# Reshaping a minibinder against ribulose-phosphate 3-epimerase

The binder covers a patch of helices and adjoining loops on ribulose-phosphate 3-epimerase from Eubacteriales, a surface that mixes nonpolar, polar and charged side chains.

Target sequence: MTKIAASILSADFANLQRDCTRLMDEGVDVLHFDVMDGHFVPNISYGAPVLRSLHAALPDVFYDVHLMISDPARYAADFARAGAGLITFHLEAVPDTVEEVVAAIRATGCQVGLSIRPGTPVEAVYPYLGVVDLILVMSVEPGFGGQKFLPAAVQRLAALDAERRRRGCTTLLEVDGGINAETGPLCVQAGADWLVAGNSLFGAKDPAAVVRALHGLA

Starting binder, 69 residues: NPPKTSSQLDAEFTKLFSKILKAPDDGDMDEFRRAQAEFLRWARENGFEPDLVALLAAYLDRFLARMSQ

In silico complex, binder last:
Amino acid sequence: MTKIAASILSADFANLQRDCTRLMDEGVDVLHFDVMDGHFVPNISYGAPVLRSLHAALPDVFYDVHLMISDPARYAADFARAGAGLITFHLEAVPDTVEEVVAAIRATGCQVGLSIRPGTPVEAVYPYLGVVDLILVMSVEPGFGGQKFLPAAVQRLAALDAERRRRGCTTLLEVDGGINAETGPLCVQAGADWLVAGNSLFGAKDPAAVVRALHGLA
Amino acid sequence: NPPKTSSQLDAEFTKLFSKILKAPDDGDMDEFRRAQAEFLRWARENGFEPDLVALLAAYLDRFLARMSQ
């Protein structure tokens, strides 16, 4: 069944508990927590202290932490202690030490995700199918909200779905960037298991209708 | 012929899809339809499941309908 992860980058940061509670009540499955360090991406978002406060307020939520940072191994334990359920890092941040970062995240007890930018060939993550719990395909460049969906993500998801089937593994596929009622169905049919949506949920007049539309695509 | 790599498919997808998205800017409906047909044929020939091809076709038809308003 398709899971919907709400990217809190699109929430009102002064009212995270209110905005996240509303979306969880409307049927969102996961909160996607976007961490940016100003080095891997040219913006700074928020860190473990914010996650800790949010987790204390909403302890039953699953936190999908997306590390857009240059040194994911250094900070993985901080996010795990703050309440992360899954920690995703970017291959491009650590091209020579992917396995080391996987081990560091596993040592915390969290599930492990590995992400690629739109320009990174999907073949680069094939060795990690069956090794990590999740692959995150970015359908926009990371670091900014509100970007339009890059349709090549459909082909990239389809390639990953075919390769995981060839290998007989159950690695989840997540897609993040420009996800809405139009683009979500394309991604699900291409093999996406989790859909990350931001403004299409937090900015919606009727978020429940968006949630139903994205869930009904499974 | 040897199977295409995922990188080759990514590049081909991007090239063909870009042609479709740019055709309405030129006001050329015939070029849109030719680019759409080329892309959908390419998708079928390169292993896209029939249900995914159908969804891509519908997505492109809705894109065109919006541009004609």
């Amino acid at each position: 069944m398709t899971k919907i992860a709400a990217s809190i980058l699109s929430a009102d940061f002064a009212n995270l508990q209110r905005d996240c509670t509303r979306l969880m009540d409307e049927g969102v499955d996961v909160l996607h927590f976007d961490v940016m360090d100003g080095h891997f991406v040219p913006n700074i978002s928020y860190g473990a202290p914010v996650l800790r406060s949010l987790h204390a307020a909403l302890p039953d939520v699953f936190y999908d932490v997306h590390l857009m940072i240059s040194d994911p191994a250094r900070y993985a334990a901080d996010f795990a202690r703050a309440g992360a359920g899954l920690i995703t890092f970017h291959l491009e941040a650590v091209p020579d030490t992917v396995e080391e970062v996987v081990a560091a995240i596993r040592a915390t007890g969290c599930q492990v995700g590995l992400s690629i930018r739109p320009g990174t060939p999907v073949e680069a993550v094939y060795p990690y199918l069956g090794v990590v719990d999740l692959i995150l395909v970015m359908s926009v460049e990371p670091g900014f909200g509100g970007q339009k969906f890059l349709p090549a993500a459909v082909q990239r998801l389809a390639a990953l779905d075919a390769e995981r089937r060839r290998r007989g593994c159950t690695t989840l596929l997540e897609v993040d960037g420009g996800i809405n009622a139009e683009t979500g169905p394309l991604c699900v049919q291409a093999g996406a298991d989790w859909l990350v949506a931001g403004n299409s949920l937090f900015g919606a007049k009727d978020p429940a209708a968006v949630v139903r539309a994205l869930h009904g695509l499974a | 012929n040897p199977p295409k790599t995922s990188s080759q498919l990514d590049a081909e997808f991007t090239k063909l899809f870009s042609k479709i998205l740019k055709a309405p800017d030129d006001g050329d409906m015939d070029e849109f339809r030719r680019a759409q047909a080329e892309f959908l044929r390419w998708a079928r020939e390169n292993g896209f499941e029939p249900d995914l091809v159908a969804l891509l076709a519908a997505y492109l038809d809705r894109f065109l309908a919006r541009m004609s308003q």

The binder's helix 1 lies against target residues Glu123, Tyr126, Pro151, Ala152, Gln155 and Arg156, while its helix 3 meets Val154, Glu182, Leu186, Gln189 and Ala190. Throughout, residues numbered above 100 are the target's and the rest are the binder's.

Every structure and binding outcome here is computed rather than measured. Each trial alters the parent, meaning the best design so far, and its changes carry forward only if it comes out ahead.

## Trial 1: D10W/R62H

Problem: What happens when Asp10 in helix 1 becomes tryptophan and Arg62 in helix 3 becomes histidine?

Solution: Computed binding goes down sharply. In the parent, Asp10 forms a salt bridge with target Arg156, and Arg62 with Glu182. The variant cannot be placed reliably on the target. Losing these charge pairs is a likely cause, though their shares are unknown.

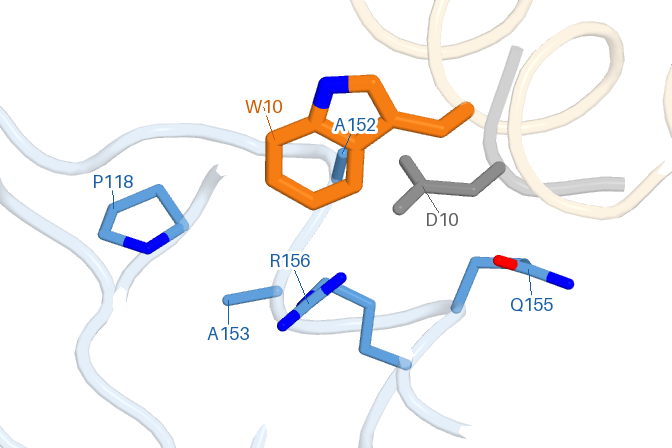
D10W near target Gln155 and Arg156, with the old side chain gray, the new one orange and target residues blue. Each close-up shows one of several predicted models, with close polar atoms joined by dashes; only those that persist from model to model count as bonds in the text.

## Trial 2: S6A/L21E

Problem: How do alanine at 6 and glutamate at 21, both in helix 1, fare?

Solution: Predicted affinity increases greatly, and this becomes the parent. Ala6 gives up serine's hydrogen bond to target Tyr126 but keeps its packing and backbone hydrogen bond with Glu123. Leu21 has no consistent partner, whereas Glu21 forms a salt bridge with Lys148. That bridge may help, as may alanine's preference for helices, but neither change is tested alone.

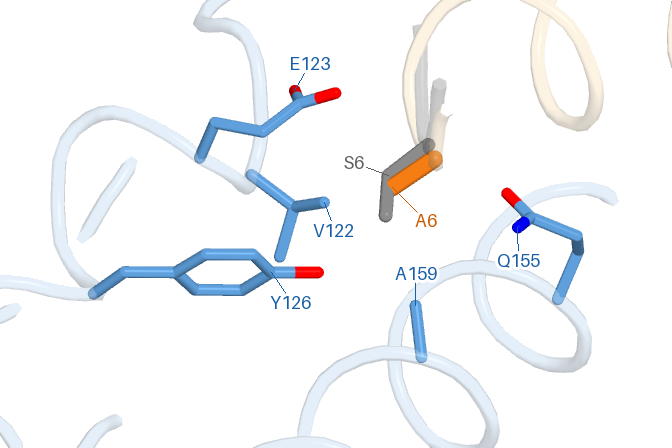
S6A beside target Glu123 and Tyr126.

## Trial 3: A6G/Y59I

Problem: What if Ala6 becomes glycine and Tyr59 in helix 3 becomes isoleucine?

Solution: The variant comes out far behind in the prediction, with no dependable bound arrangement. The parent's Ala6 rests on target Glu123, and Tyr59 on Glu182, Thr183 and Leu186. Glycine may loosen the helix, and isoleucine may fall short of the surface the ring covers.

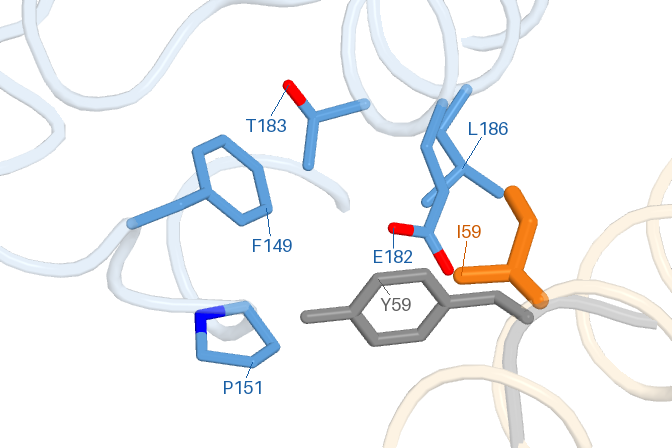
Y59I, overlaid on the parent's pose, near target Glu182, Thr183 and Leu186.

## Trial 4: D10L/D51N

Problem: What follows from replacing Asp10 with leucine and Asp51, in helix 3, with asparagine?

Solution: Predicted affinity decreases steeply. In the parent, Asp10 pairs with target Arg156 and Asp51 touches Gln189; the variant's contacts are too uncertain to read. As in trial 1, position 10 loses its charge, which suggests that the salt bridge matters without proving it.

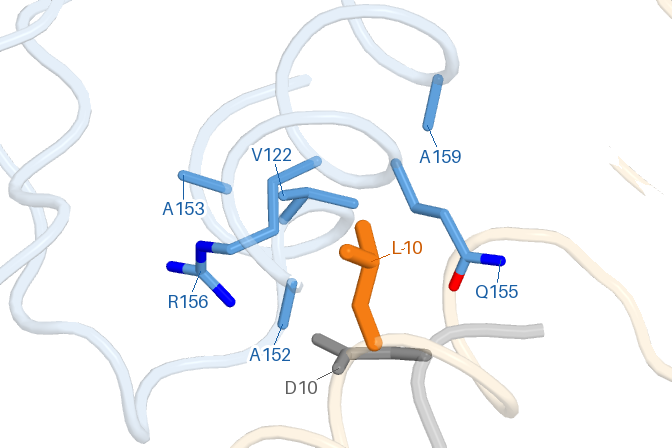
D10L beside target Gln155 and Arg156.

## Trial 5: A6Y/T14L

Problem: How does helix 1 respond to tyrosine at 6 and leucine at 14?

Solution: Computed binding goes far down, and no trustworthy complex emerges. The parent's Ala6 sits against target Glu123, while Thr14 only grazes Ala152. Either larger side chain might crowd the helix away from the target.

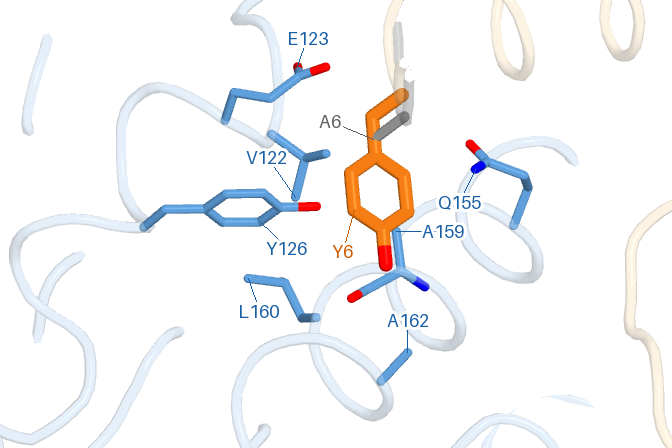
A6Y, overlaid on the parent's pose, near target Glu123, Tyr126 and Ala159.

## Trial 6: D51K

Problem: What does reversing the charge at binder position 51 do?

Solution: Computed binding goes up, and Lys51 joins the parent. Like aspartate, it lies against target Gln189. Nearby, Leu52 gains contact with Leu186, and Leu55 with Pro185. No new salt bridge appears, so the benefit may come from helix 3 settling more snugly.

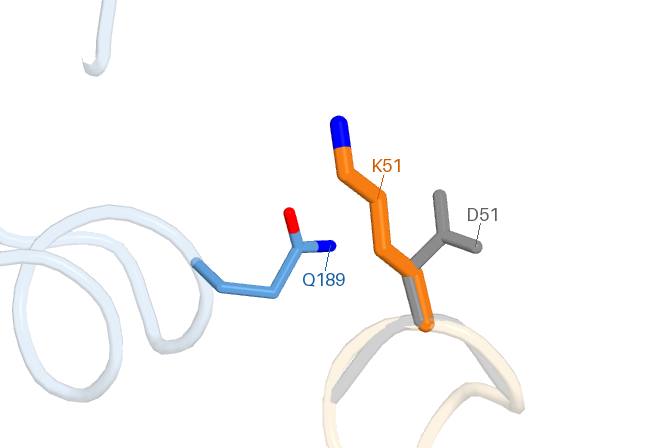
D51K next to target Gln189.

## Trial 7: F17N/R66I

Problem: Where do asparagine at 17 in helix 1 and isoleucine at 66 in helix 3 leave the design?

Solution: It comes out far behind in the prediction and lacks a credible pose. The parent's Phe17 covers target Pro151, and Arg66 forms a salt bridge with Glu182. Small, polar asparagine probably suits proline's ring poorly, and isoleucine cannot pair with an acid. Either loss could be responsible.

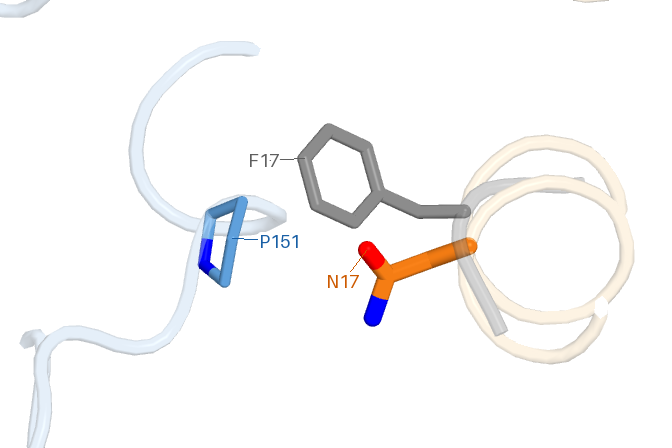
F17N, overlaid on the parent's pose, by target Pro151.

## Trial 8: Y59M

Problem: What is the effect of exchanging Tyr59 for methionine?

Solution: Predicted affinity decreases greatly. Both side chains touch target Leu186. Meanwhile, Leu55 shifts from Pro185 to Leu186, and Arg62 gains packing against Glu182. These small shifts do not explain the size of the drop, though a broad, rigid ring may support the interface better than a flexible chain.

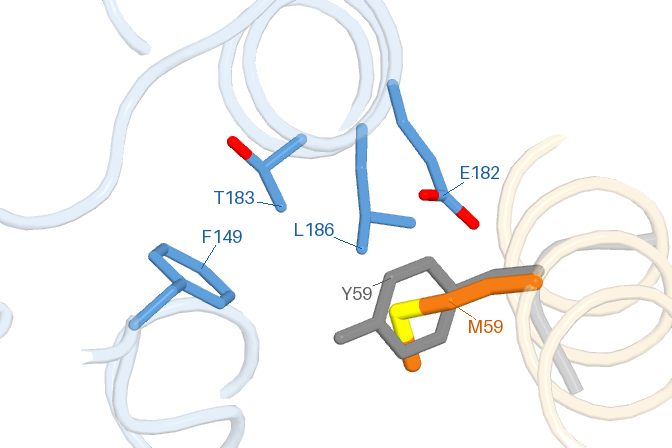
Y59M near target Phe149, Glu182, Thr183 and Leu186.

## Trial 9: P24E/F63R

Problem: What happens with glutamate for Pro24 in helix 1 and arginine for Phe63 in helix 3?

Solution: The pair comes out ahead in the prediction, and both changes are kept. Pro24, Glu24 and Phe63 make no lasting target contact, and Arg63 sits near Lys148, a like charge that would normally repel it. The contacts do not explain the gain. Removing proline might steady helix 1.

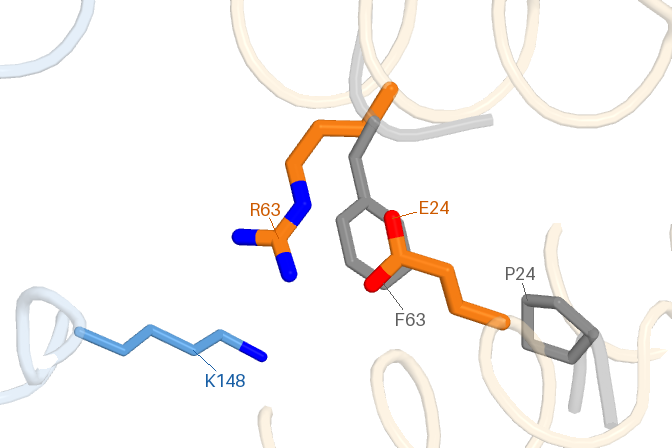
P24E/F63R with target Lys148.

## Trial 10: L9T/F13L

Problem: How do threonine at 9 and leucine at 13, in helix 1, compare with the parent's residues?

Solution: Computed binding goes down heavily. Thr9 meets target Gln155 as Leu9 does, and Leu13 retains Phe13's partners, Pro151, Ala152 and Gln155. With the partners unchanged, one possibility is that the smaller side chains fill the space less completely.

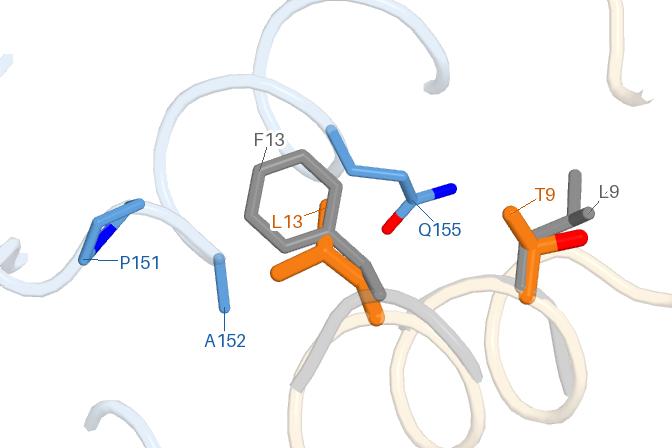
L9T/F13L against target Pro151, Ala152 and Gln155.

## Trial 11: S7Y/L55T

Problem: What if Ser7 in helix 1 becomes tyrosine and Leu55 in helix 3 becomes threonine?

Solution: Predicted affinity decreases. Tyr7 reaches target Pro121 and keeps the backbone hydrogen bond to Glu123, but loses serine's side-chain bond to it. Thr55 touches Pro185 and Leu186 as well as leucine's partner, Gln189. The added contacts may not repay the lost hydrogen bond or the reduced nonpolar bulk at 55.

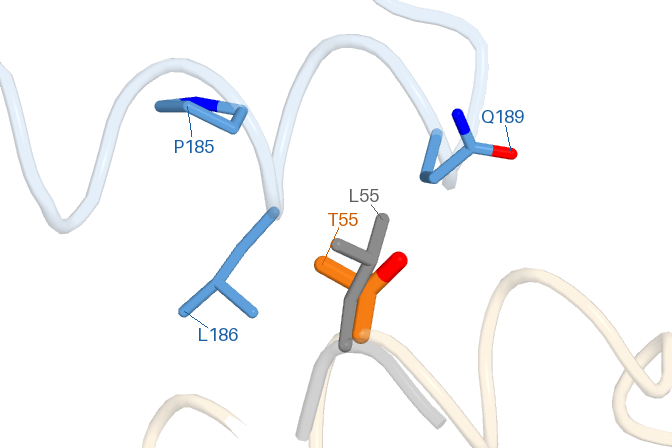
L55T beside target Pro185, Leu186 and Gln189.

## Trial 12: F13Y

Problem: What does adding a hydroxyl to Phe13 do?

Solution: The variant comes out behind in the prediction. Tyr13 preserves the packing against target Pro151, Ala152 and Gln155 and adds a hydrogen bond to Pro151's backbone. Stripping water from the hydroxyl may cost more than that bond returns.

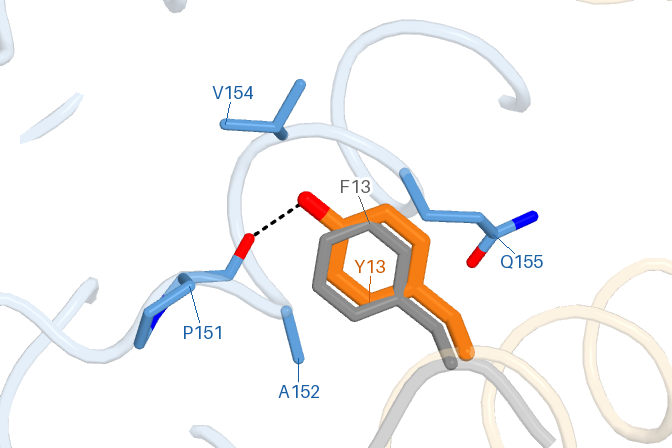
F13Y near target Pro151, Ala152, Val154 and Gln155.

## Trial 13: K51Y/R63W

Problem: How does helix 3 fare with tyrosine at 51 and tryptophan at 63?

Solution: Computed binding goes down. Tyr51 touches target Gln189 as lysine does, and Trp63 removes the like-charge encounter with Lys148 without finding a regular partner. The contacts offer no clear cause, although both changes remove positive charge from the helix.

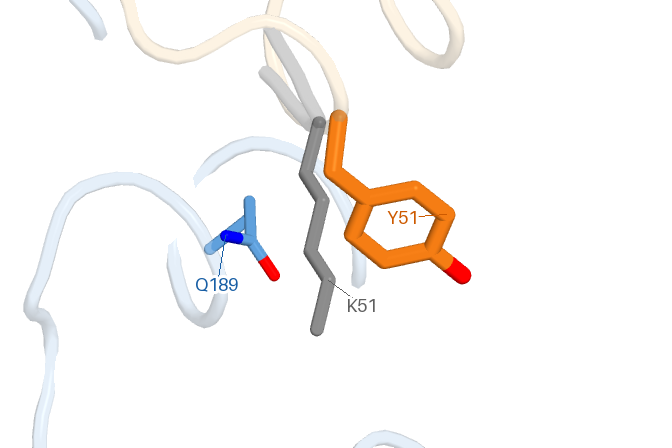
K51Y next to target Gln189.

## Trial 14: F17L/K51M

Problem: What results from leucine in place of Phe17 and methionine in place of Lys51?

Solution: Predicted affinity decreases sharply. Leu17 still meets target Pro151, Met51 still meets Gln189, and Tyr59 gains contact with Pro151. Aromatic rings stack well on proline, so losing Phe17 is a plausible cause, but losing lysine may also contribute.

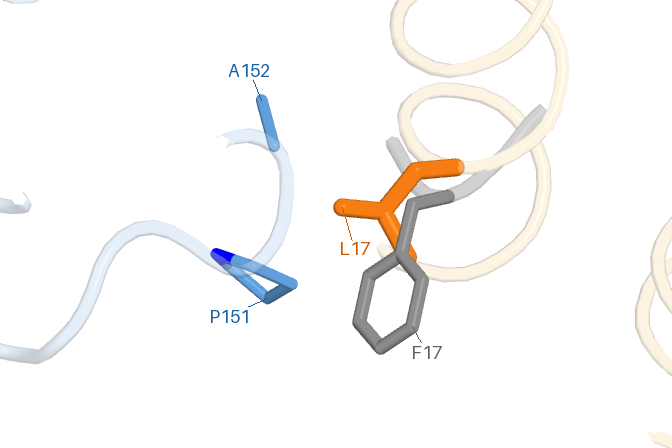
F17L by target Pro151 and Ala152.

## Trial 15: F13I

Problem: How does isoleucine compare with phenylalanine at binder position 13?

Solution: It comes out behind in the prediction. Ile13 keeps target Ala152 and Gln155 as partners but loses Pro151, probably because its shorter, branched side chain cannot span the same surface.

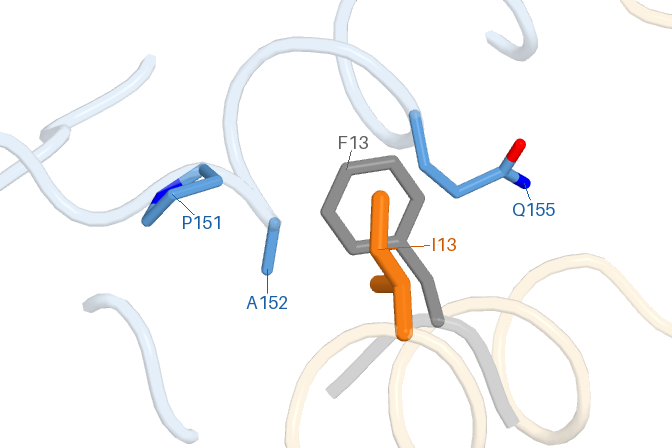
F13I near target Pro151, Ala152 and Gln155.

## What this target wants

The best design is the trial 9 variant. It carries S6A/L21E/P24E/D51K/F63R and comes out far ahead of the start in the prediction, with a confidently modelled interface.

Final sequence: NPPKTASQLDAEFTKLFSKIEKAEDDGDMDEFRRAQAEFLRWARENGFEPKLVALLAAYLDRRLARMSQ

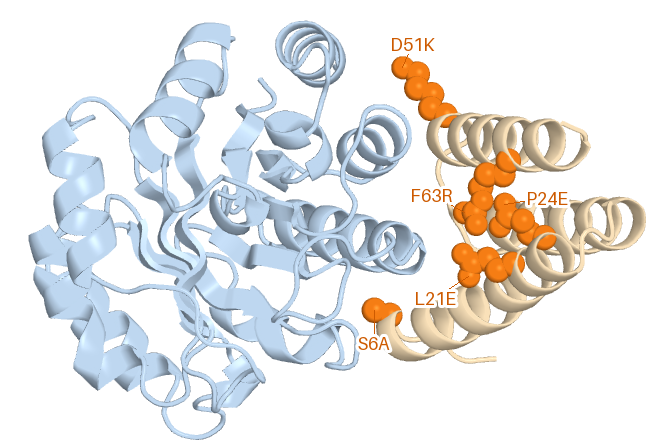
The final complex, with the target pale blue, the binder pale orange and side chains that differ from the start as orange spheres.

The predictions favor an aromatic center: Phe13 across target Pro151, Ala152 and Gln155, Tyr59 on Leu186, and probably Phe17 on Pro151. Single changes support the choices at 13 and 59, while position 17 is tested only in pairs. Leu9, Phe48, Leu52, Leu55 and Leu56 supply the surrounding packing.

Around that center, they favor complementary charges, with Asp10 facing Arg156 and Arg62 and Arg66 facing Glu182, along with small side chains, Ala6 and Ser7, beside Glu123. All of this evidence comes from paired changes. Lysine is preferred to aspartate at 51. Glu21, Glu24 and Arg63 have uncertain individual roles, and Glu21's bridge to Lys148 is not among the final model's contacts.

The predictions disfavor shrinking the aromatic side chains or adding a hydroxyl at 13. Less certainly, they disfavor removing the salt bridges to Arg156 and Glu182, placing glycine at 6, or putting bulky rings at 6 or 7.